The target is flavin reductase from Rhodospirillales.

Target sequence: MKYKNVSIDQTRFRSVLGLFATGVTIVTGMTENKTPVGLTVNAFTSLSLSPPLVLFCLDKKTASIDAFDRGNGFALNMLNEDQKNLSVIFSTKVEDRFAEVDHTFWDTGVPILNGCLANLECKIESIHSGGDHLIIVGLVERLQQSKNGRPLLYFKGDYAQISTAK

Starting nanobody, numbered sequentially along the chain: QVQLQESGGGLVQAGGSLRLSCAASGTIRRANIMGWYRQAPGKEREFVAAINRDGFTLYADSVKGRFTISRDNAKNTVYLQMNSLKPEDTAVYYCAVILLFFGPFDDEYYWGQGTQVTVSS

A model of the two together, with the target as the first chain:
């Protein structure tokens, strides 16, 4: 057995994790059959400066898991505060999601969402198992940021706003 | 603990109208996304419509222009007005609530028990 038996209530665990305020990202990818995929993620972190690495966590039961194999591209699309509608699209509508999502393409062929706070385009460098999730490590090959964007934030099970005055 | 209570299904002739409602209670009463899915016999459950707390709506192509989703945030209740019903709309309609959780875990999806809509030709 790789893990100790622990008794942490899952509802309590989710509640405590939600106290760590985060941004919101859409992770985009492409299947072998050229079908674009996307999922909403805030389990993203920086990992390394040299080489430039980031990671996100992907549920092993995700229907689109085959898009995220070693060597494949993916993008992290950090949402602007005005982009709440993307979470509705990626959480509910399963057909042709990208027909209604404003996007472009950079170097890897995965969708790069327009209007975001920032975008990171990556190649998958390594994949690791962590319980019921995969840790997807990406080598960042291209990035951009908006000049004046404000982030979409998540706190305590709901969206939040930066409270800074101008 | 989530409870979703659907109502408003029934039998209607083609061209008719029905209005479905679904109230959410407990921890999901402030849910960001509420919606409707449907499942016809022998087919997979399919998306019909969704609405977030701010009023953004999405519709399946097959229902655009005929169905209207709305919500009452104070009552935590979502509605589906179904007009110009066709025999193809016959299905069990499920209320759905999505609690967005952007941690390392997927969002939590909650489903009602379903209400039958039957459209006769």
């Amino acid at each position: 057995m790789k893990y100790k038996n622990v008794s942490i209530d899952q509802t309590r665990f989710r509640s405590v994790l939600g106290l760590f305020a985060t941004g919101v990202t859409i992770v985009t990818g492409m299947t072998e059959n050229k079908t674009p995929v996307g999922l909403t993620v805030n389990a993203f972190t920086s990992l390394s400066l040299s080489p430039p690495l980031v990671l996100f966590c992907l549920d092993k039961k995700t229907a689109s898991i085959d898009a995220f194999d070693r060597g494949n591209g993916f993008a992290l699309n950090m949402l602007n505060e005005d982009q709440k509608n993307l979470s509705v699209i990626f959480s509910t509508k399963v057909e042709d999601r990208f027909a209604e999502v404003d996007h472009t393409f950079w170097d890897t062929g995965v969708p790069i969402l327009n209007g975001c706070l920032a975008n990171l385009e990556c190649k998958i460098e390594s994949i690791h198992s962590g319980g019921d999730h995969l840790i997807i490590v990406g080598l960042v090959e291209r990035l951009q940021q908006s000049k004046n964007g404000r982030p979409l934030l998540y706190f305590k099970g709901d969206y939040a706003q930066i409270s800074t005055a101008k | 603990q989530v409870q979703l209570q659907e109502s408003g299904g029934g039998l209607v002739q083609a061209g008719g109208s029905l209005r479905l409602s679904c109230a959410a209670s407990g921890t999901i009463r402030r849910a960001n996304i509420m919606g409707w899915y449907r499942q016809a016999p022998g087919k997979e459950r399919e998306f019909v419509a969704a609405i977030n707390r701010d009023g953004f709506t999405l519709y399946a192509d097959s229902v655009k222009g005929r169905f209207t989703i709305s919500r009452d945030n104070a009552k935590n209740t979502v509605y589906l007005q179904m007009n110009s019903l066709k025999p193809e709309d016959t299905a069990v309609y499920y209320c759905a609530v999505i609690l967005l959780f952007f941690g390392p875990f997927d969002d939590e999806y909650y489903w009602g028990q379903g209400t039958q809509v039957t459209v006769s030709s």

All structures and binding outcomes here come from a prediction model, not from measurement.

The first variant is N32K+I98M+D106Y+Y109R. Binder N32 and I98 rest on target Y159 and T92, while D106 and Y109 hydrogen-bond to target R14 and S91. It ranks worse than the start, which remains the incumbent. K32 takes over binder R53's salt bridge to target D158, and Y106 loses the R14 bond, so the design probably gives up more than it gains.

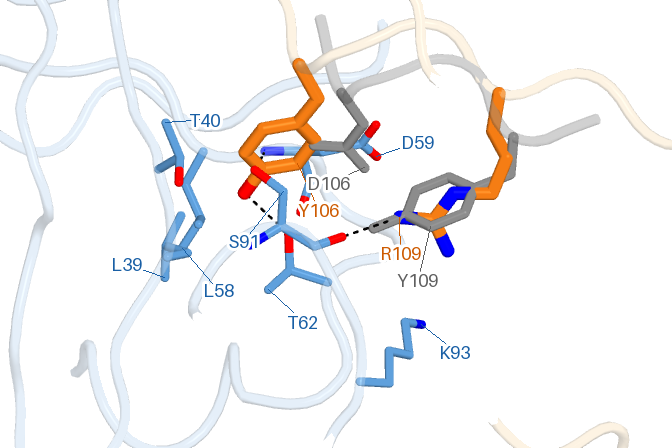
D106Y and Y109R near target D59 and S91, with old side chains gray, new ones orange and target residues blue. Here and below, any dashes link polar atoms that lie close in one sampled model; only those that persist from model to model count as bonds in the text.

In Y59L+D107E, binder Y59 has no lasting target contact and D107 hydrogen-bonds to target S91. Predicted binding is about the same. E107 touches S91 without the bond, a loss perhaps offset by new bonds to target K93's backbone.

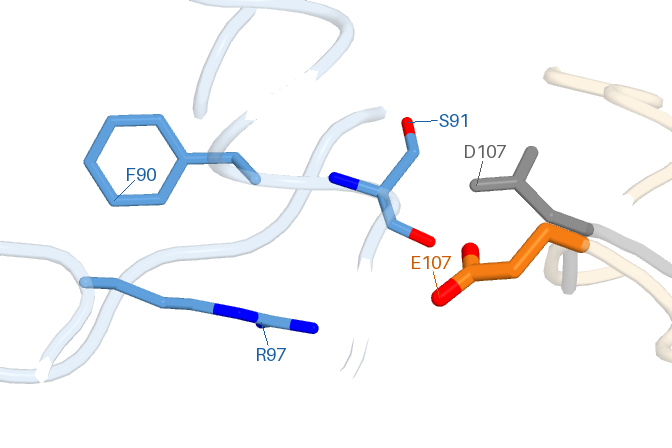
D107E beside target F90 and S91.

Y59L alone changes just that noncontacting CDR2 position. It scores level with the incumbent, plausibly because leucine does not engage the target either.

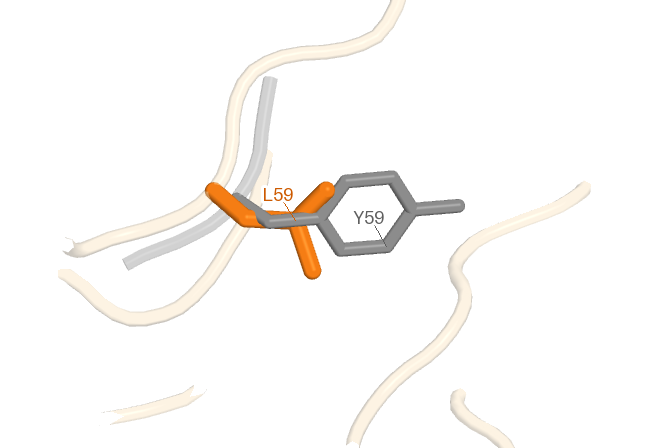
Y59L, with no target residue near enough to draw.

I33N+D54E+F102I+G103F alters residues that meet, respectively, target V88, K84, a patch including V24, Y154 and Y159, and, faintly, N42 and A43. The set is computed to be unfavorable. Most contacts survive, but I102 no longer reaches Y159. Losing the ring may matter, as may placing polar asparagine against V88.

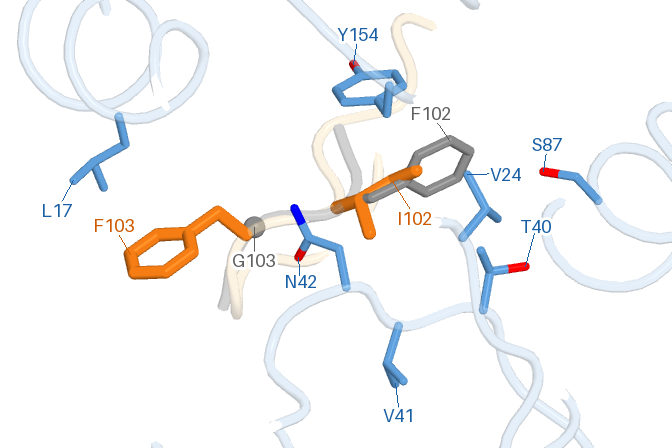
F102I and G103F among target V24, N42 and Y154.

D54T+F56V+I98P+F105I replaces the binder's partners for target K84, N85, T92 and the helix bearing F13, R14 and L17. This variant is expected to be a weaker binder. It cannot be placed reliably on the target, so contacts offer no explanation.

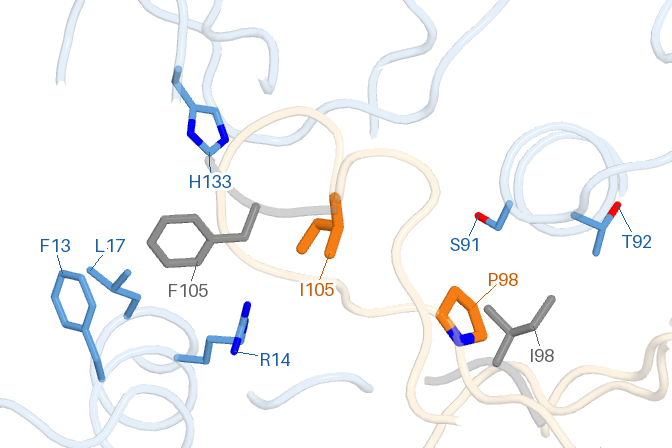
F105I and I98P with target F13, L17 and T92.

A50P+F56L changes CDR2, where A50 grazes target V88 and T92 and F56 lies against target N85. It ranks better and becomes the incumbent. P50 sits against V88 and T92, L56 keeps N85, and binder R30 gains bonds to target G157 and D158. Closer nonpolar packing or the new CDR1 contacts could be responsible.

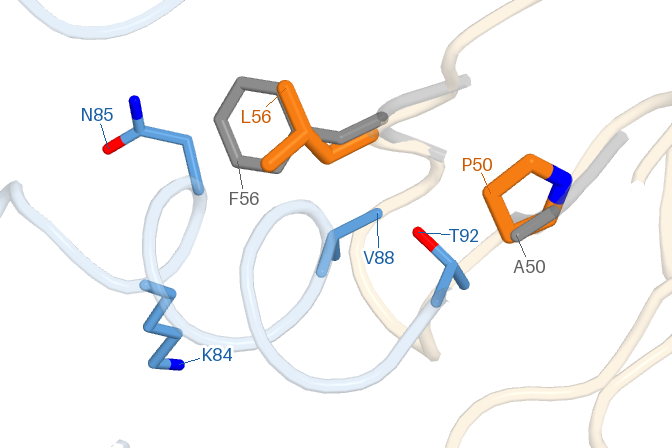
F56L and A50P near target N85, V88 and T92.

Next comes R30G+P50V+L56W+D107P. Binder R30, P50 and L56 make the contacts just described, while D107 only brushes target T40, V41 and S91. Predicted binding is much stronger, and all four swaps carry forward. W56 spreads across target N85, V88 and I89, P107 rests on S91, and V50 just reaches target V94. G30 keeps the backbone bond to G157, and binder R53 regains D158. A broad ring covering a partly nonpolar helix is an appealing explanation, though no swap is tested alone.

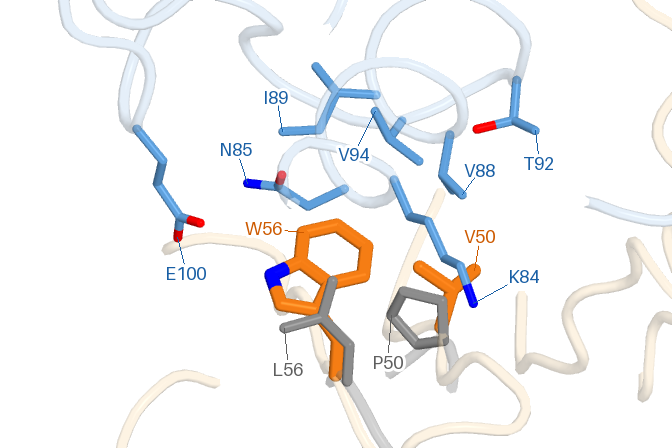
L56W and P50V near target N85, V88, I89 and V94.

L100I+F101L+P104A+E108D changes CDR3. The backbones of L100 and P104 bond to target Y154 and H133, F101 touches target R14, L17 and Y154, and E108 also meets R14. The variant scores far below the incumbent. Although D108 forms a salt bridge with R14, L101 loses L17 and Y154, and binder F102 and F105 shed contacts. The charge pair apparently cannot replace that packing.

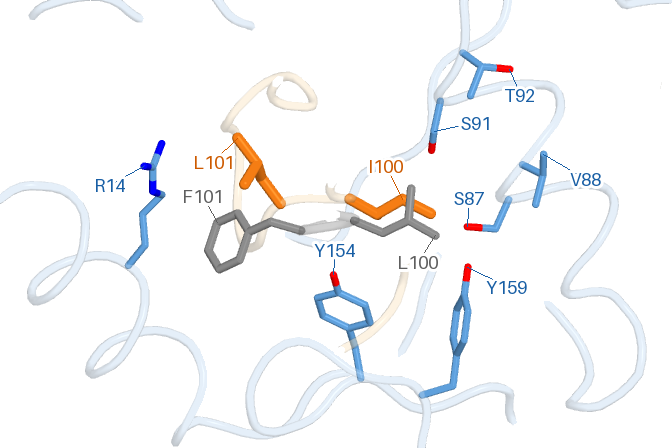
L100I and F101L near target R14 and Y154.

F101W enlarges the ring lying against target R14, L17 and Y154. The ranking is essentially unchanged, and F101 stays. Tryptophan keeps R14 and Y154, suggesting that another aromatic can do this job.

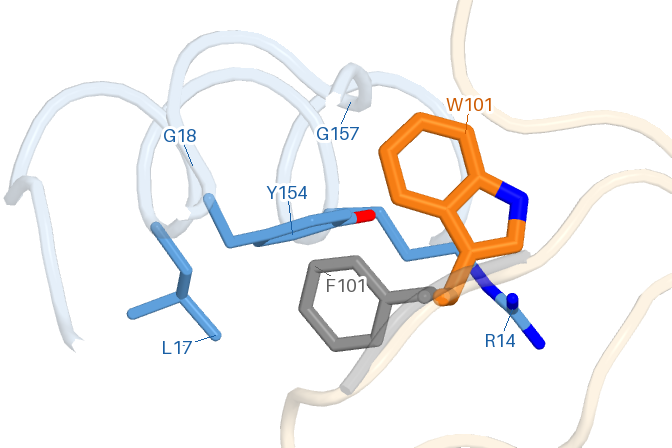
F101W beside target R14, L17 and Y154.

In G30D+V50I+L58M+Y109R, binder G30 bonds to target G157, V50 and L58 lie by target V94, and Y109 bonds to target K93's backbone. The result is computed to be strongly unfavorable. The binder shifts, D30 loses contact, and R109 brings positive charge near K93. Repulsion and the loss of glycine's backbone freedom are both plausible costs.

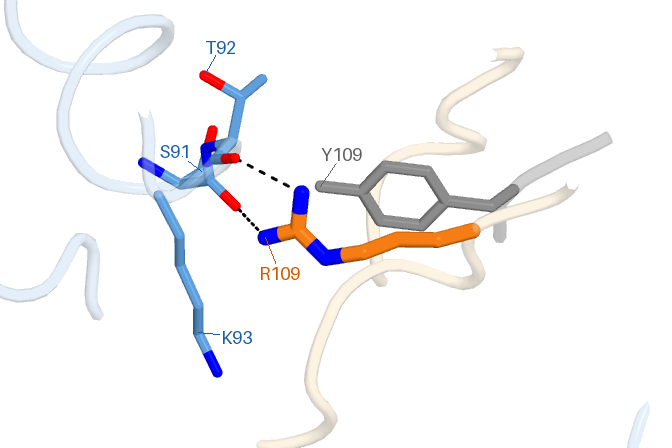
Y109R near target S91, T92 and K93.

F101L+Y109H replaces the ring on target R14, L17 and Y154 and the tyrosine bonded to target K93. Predicted binding is much weaker. L101 holds no stable contact, and H109 merely skims target S91. Both variants containing F101L fare badly, which points to a need for an aromatic without proving it.

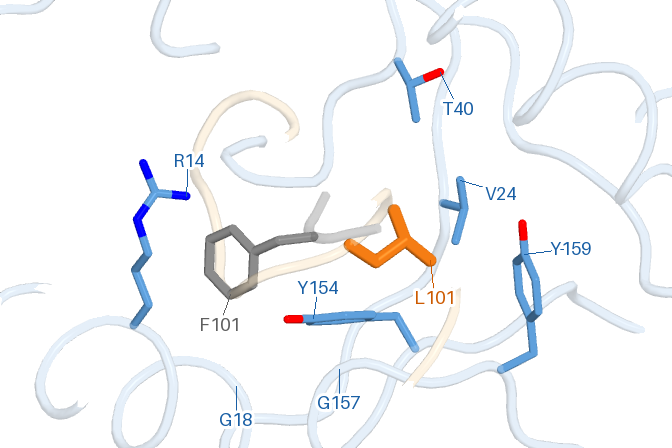
F101L with target R14, G18 and Y154.

A31Y+L100W+F105Q+E108Q involves binder A31, on target G157 through Y159; L100, bonded to target Y154; F105, on target F13, R14, L17 and H133; and E108, on R14. It ranks worse. Y31 and W100 add contacts, but the binder moves, Q105 leaves the helix for target V41 through A43, and binder F102 loses much of its packing. The additions seem to come at the expense of a better fit.

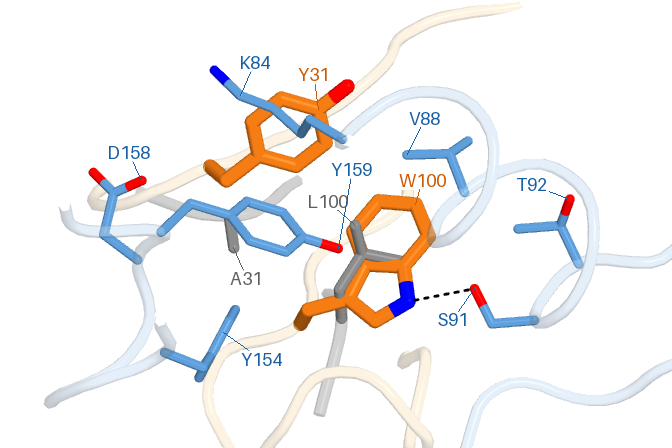
A31Y and L100W near target V88, Y154 and Y159.

L100S changes a single residue whose backbone bonds to target Y154. This variant is expected to be a far weaker binder. S100 touches Y154 without the bond, and neighboring F101 loses target R14. Leucine's side chain may therefore hold the loop in a shape that small, polar serine cannot support.

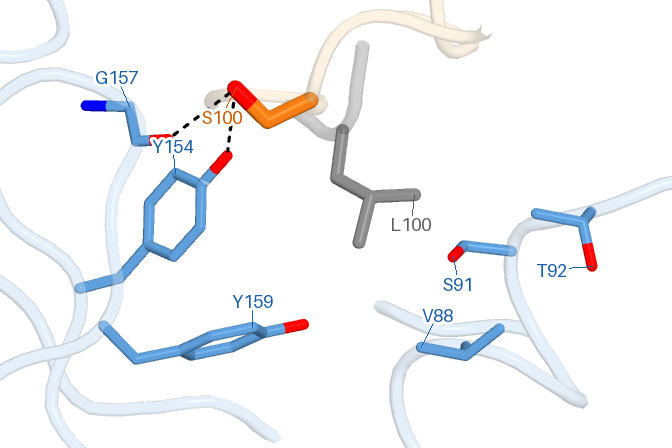
L100S near target V88, T92 and Y154.

With F105L+Y109R, the binder exchanges its ring on target F13, R14, L17 and H133 and its tyrosine on target K93. The pair scores below the incumbent. L105 retains only F13 and R14, while R109 bonds to target S91's backbone instead. Leucine may be too small to span the patch, though arginine could share the blame.

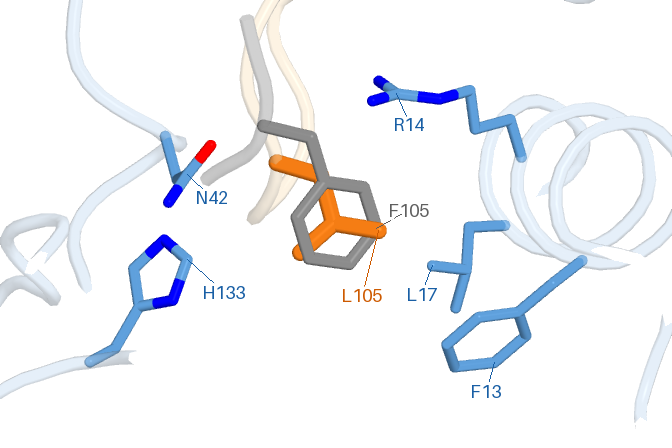
F105L among target F13, R14, L17 and H133.

G30F+V50Y+R53I+L100M affects backbone bonds to target G157 and Y154 (from G30 and L100), V50's light touch on target V94, and R53's salt bridge to target D158. It ranks far worse. Y50 and M100 gain contacts, but the salt bridge and CDR1's backbone bonds to G157 disappear. Extra bulk seems a poor substitute for those polar links.

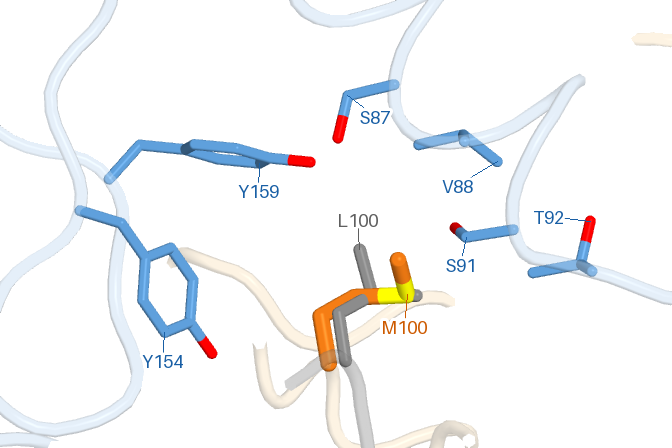
L100M near target T92, Y154 and Y159.

I33V trims a CDR1 side chain that touches target V88 and T92. The swap is computed to be favorable, and this variant becomes the incumbent. V33 keeps only V88, so the contacts do not explain the gain; the smaller group may simply fit more easily.

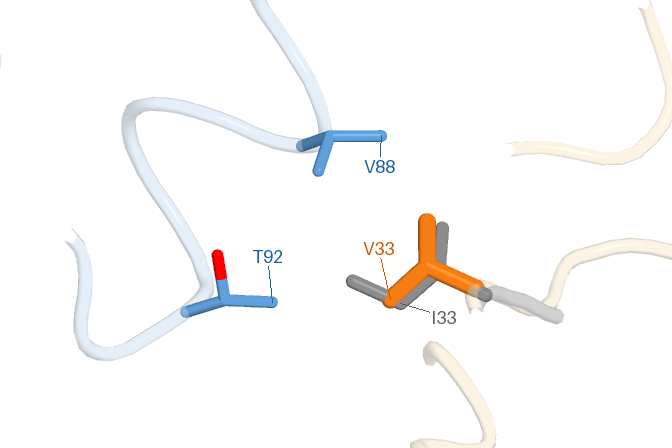
I33V beside target V88 and T92.

In D106Y+Y109M, binder D106 bonds through its backbone to target R14 and sits near the like-charged target D59, while Y109 bonds to target K93. Predicted binding is little changed, and the incumbent stays. Y106 hydrogen-bonds to D59, but M109 loses contact. Relief of repulsion may balance the lost bonds.

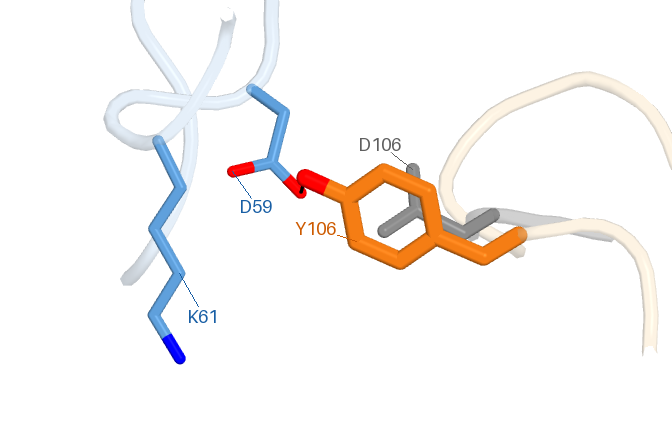
D106Y near target D59 and K61.

W56F+P104R changes the binder's partner for target N85, V88 and I89 and its proline against target L17 and H133. It scores below the incumbent. F56 reaches the same residues, while R104 keeps the backbone bond to H133 but stops packing against it, and CDR1 loses some contact with target G157. A smaller ring or a less rigid loop could account for this.

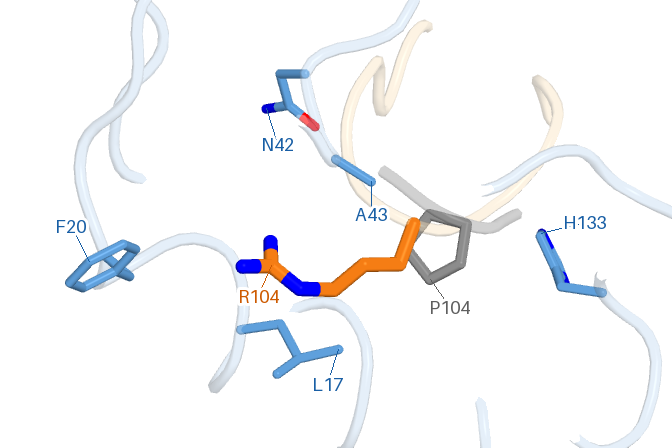
P104R near target L17, N42 and H133.

The best design overall is the I33V variant, which carries R30G+I33V+A50V+F56W+D107P. It ranks far better than the start, and its interface is predicted with confidence.

Final sequence: QVQLQESGGGLVQAGGSLRLSCAASGTIRGANVMGWYRQAPGKEREFVAVINRDGWTLYADSVKGRFTISRDNAKNTVYLQMNSLKPEDTAVYYCAVILLFFGPFDPEYYWGQGTQVTVSS

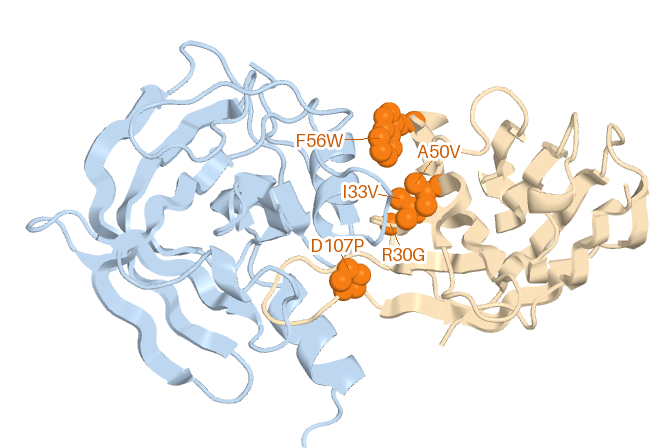
The final complex, with the target pale blue, the binder pale orange and side chains that differ from the start as orange spheres.

Against this target, the predictions favor an aromatic CDR3: F101 on target R14, L17 and Y154, F102 in the patch around target V24, T40 and Y159, and F105 on target F13, R14 and L17. Tryptophan is tolerated at 101, and the loop does best with leucine at 100 and prolines at 104 and 107. Along the target's helix from K84 to S91, the favored binder has valine at 33, a broad ring at 56 and a compact nonpolar residue nearby at 50. Polar links complete the interface: small binder residues at 30 and 31 pair with target G157's backbone, while binder R53 and D54 meet the opposite charges of target D158 and K84.

The predictions disfavor removing the CDR3 rings, serine at 100, bulky replacements for G30 or A31, and arginine at 109 near target K93. Only the preferences at 33, against serine at 100, and the tolerance of tryptophan at 101 rest on single swaps; the others are inferred from combined swaps and modelled contacts.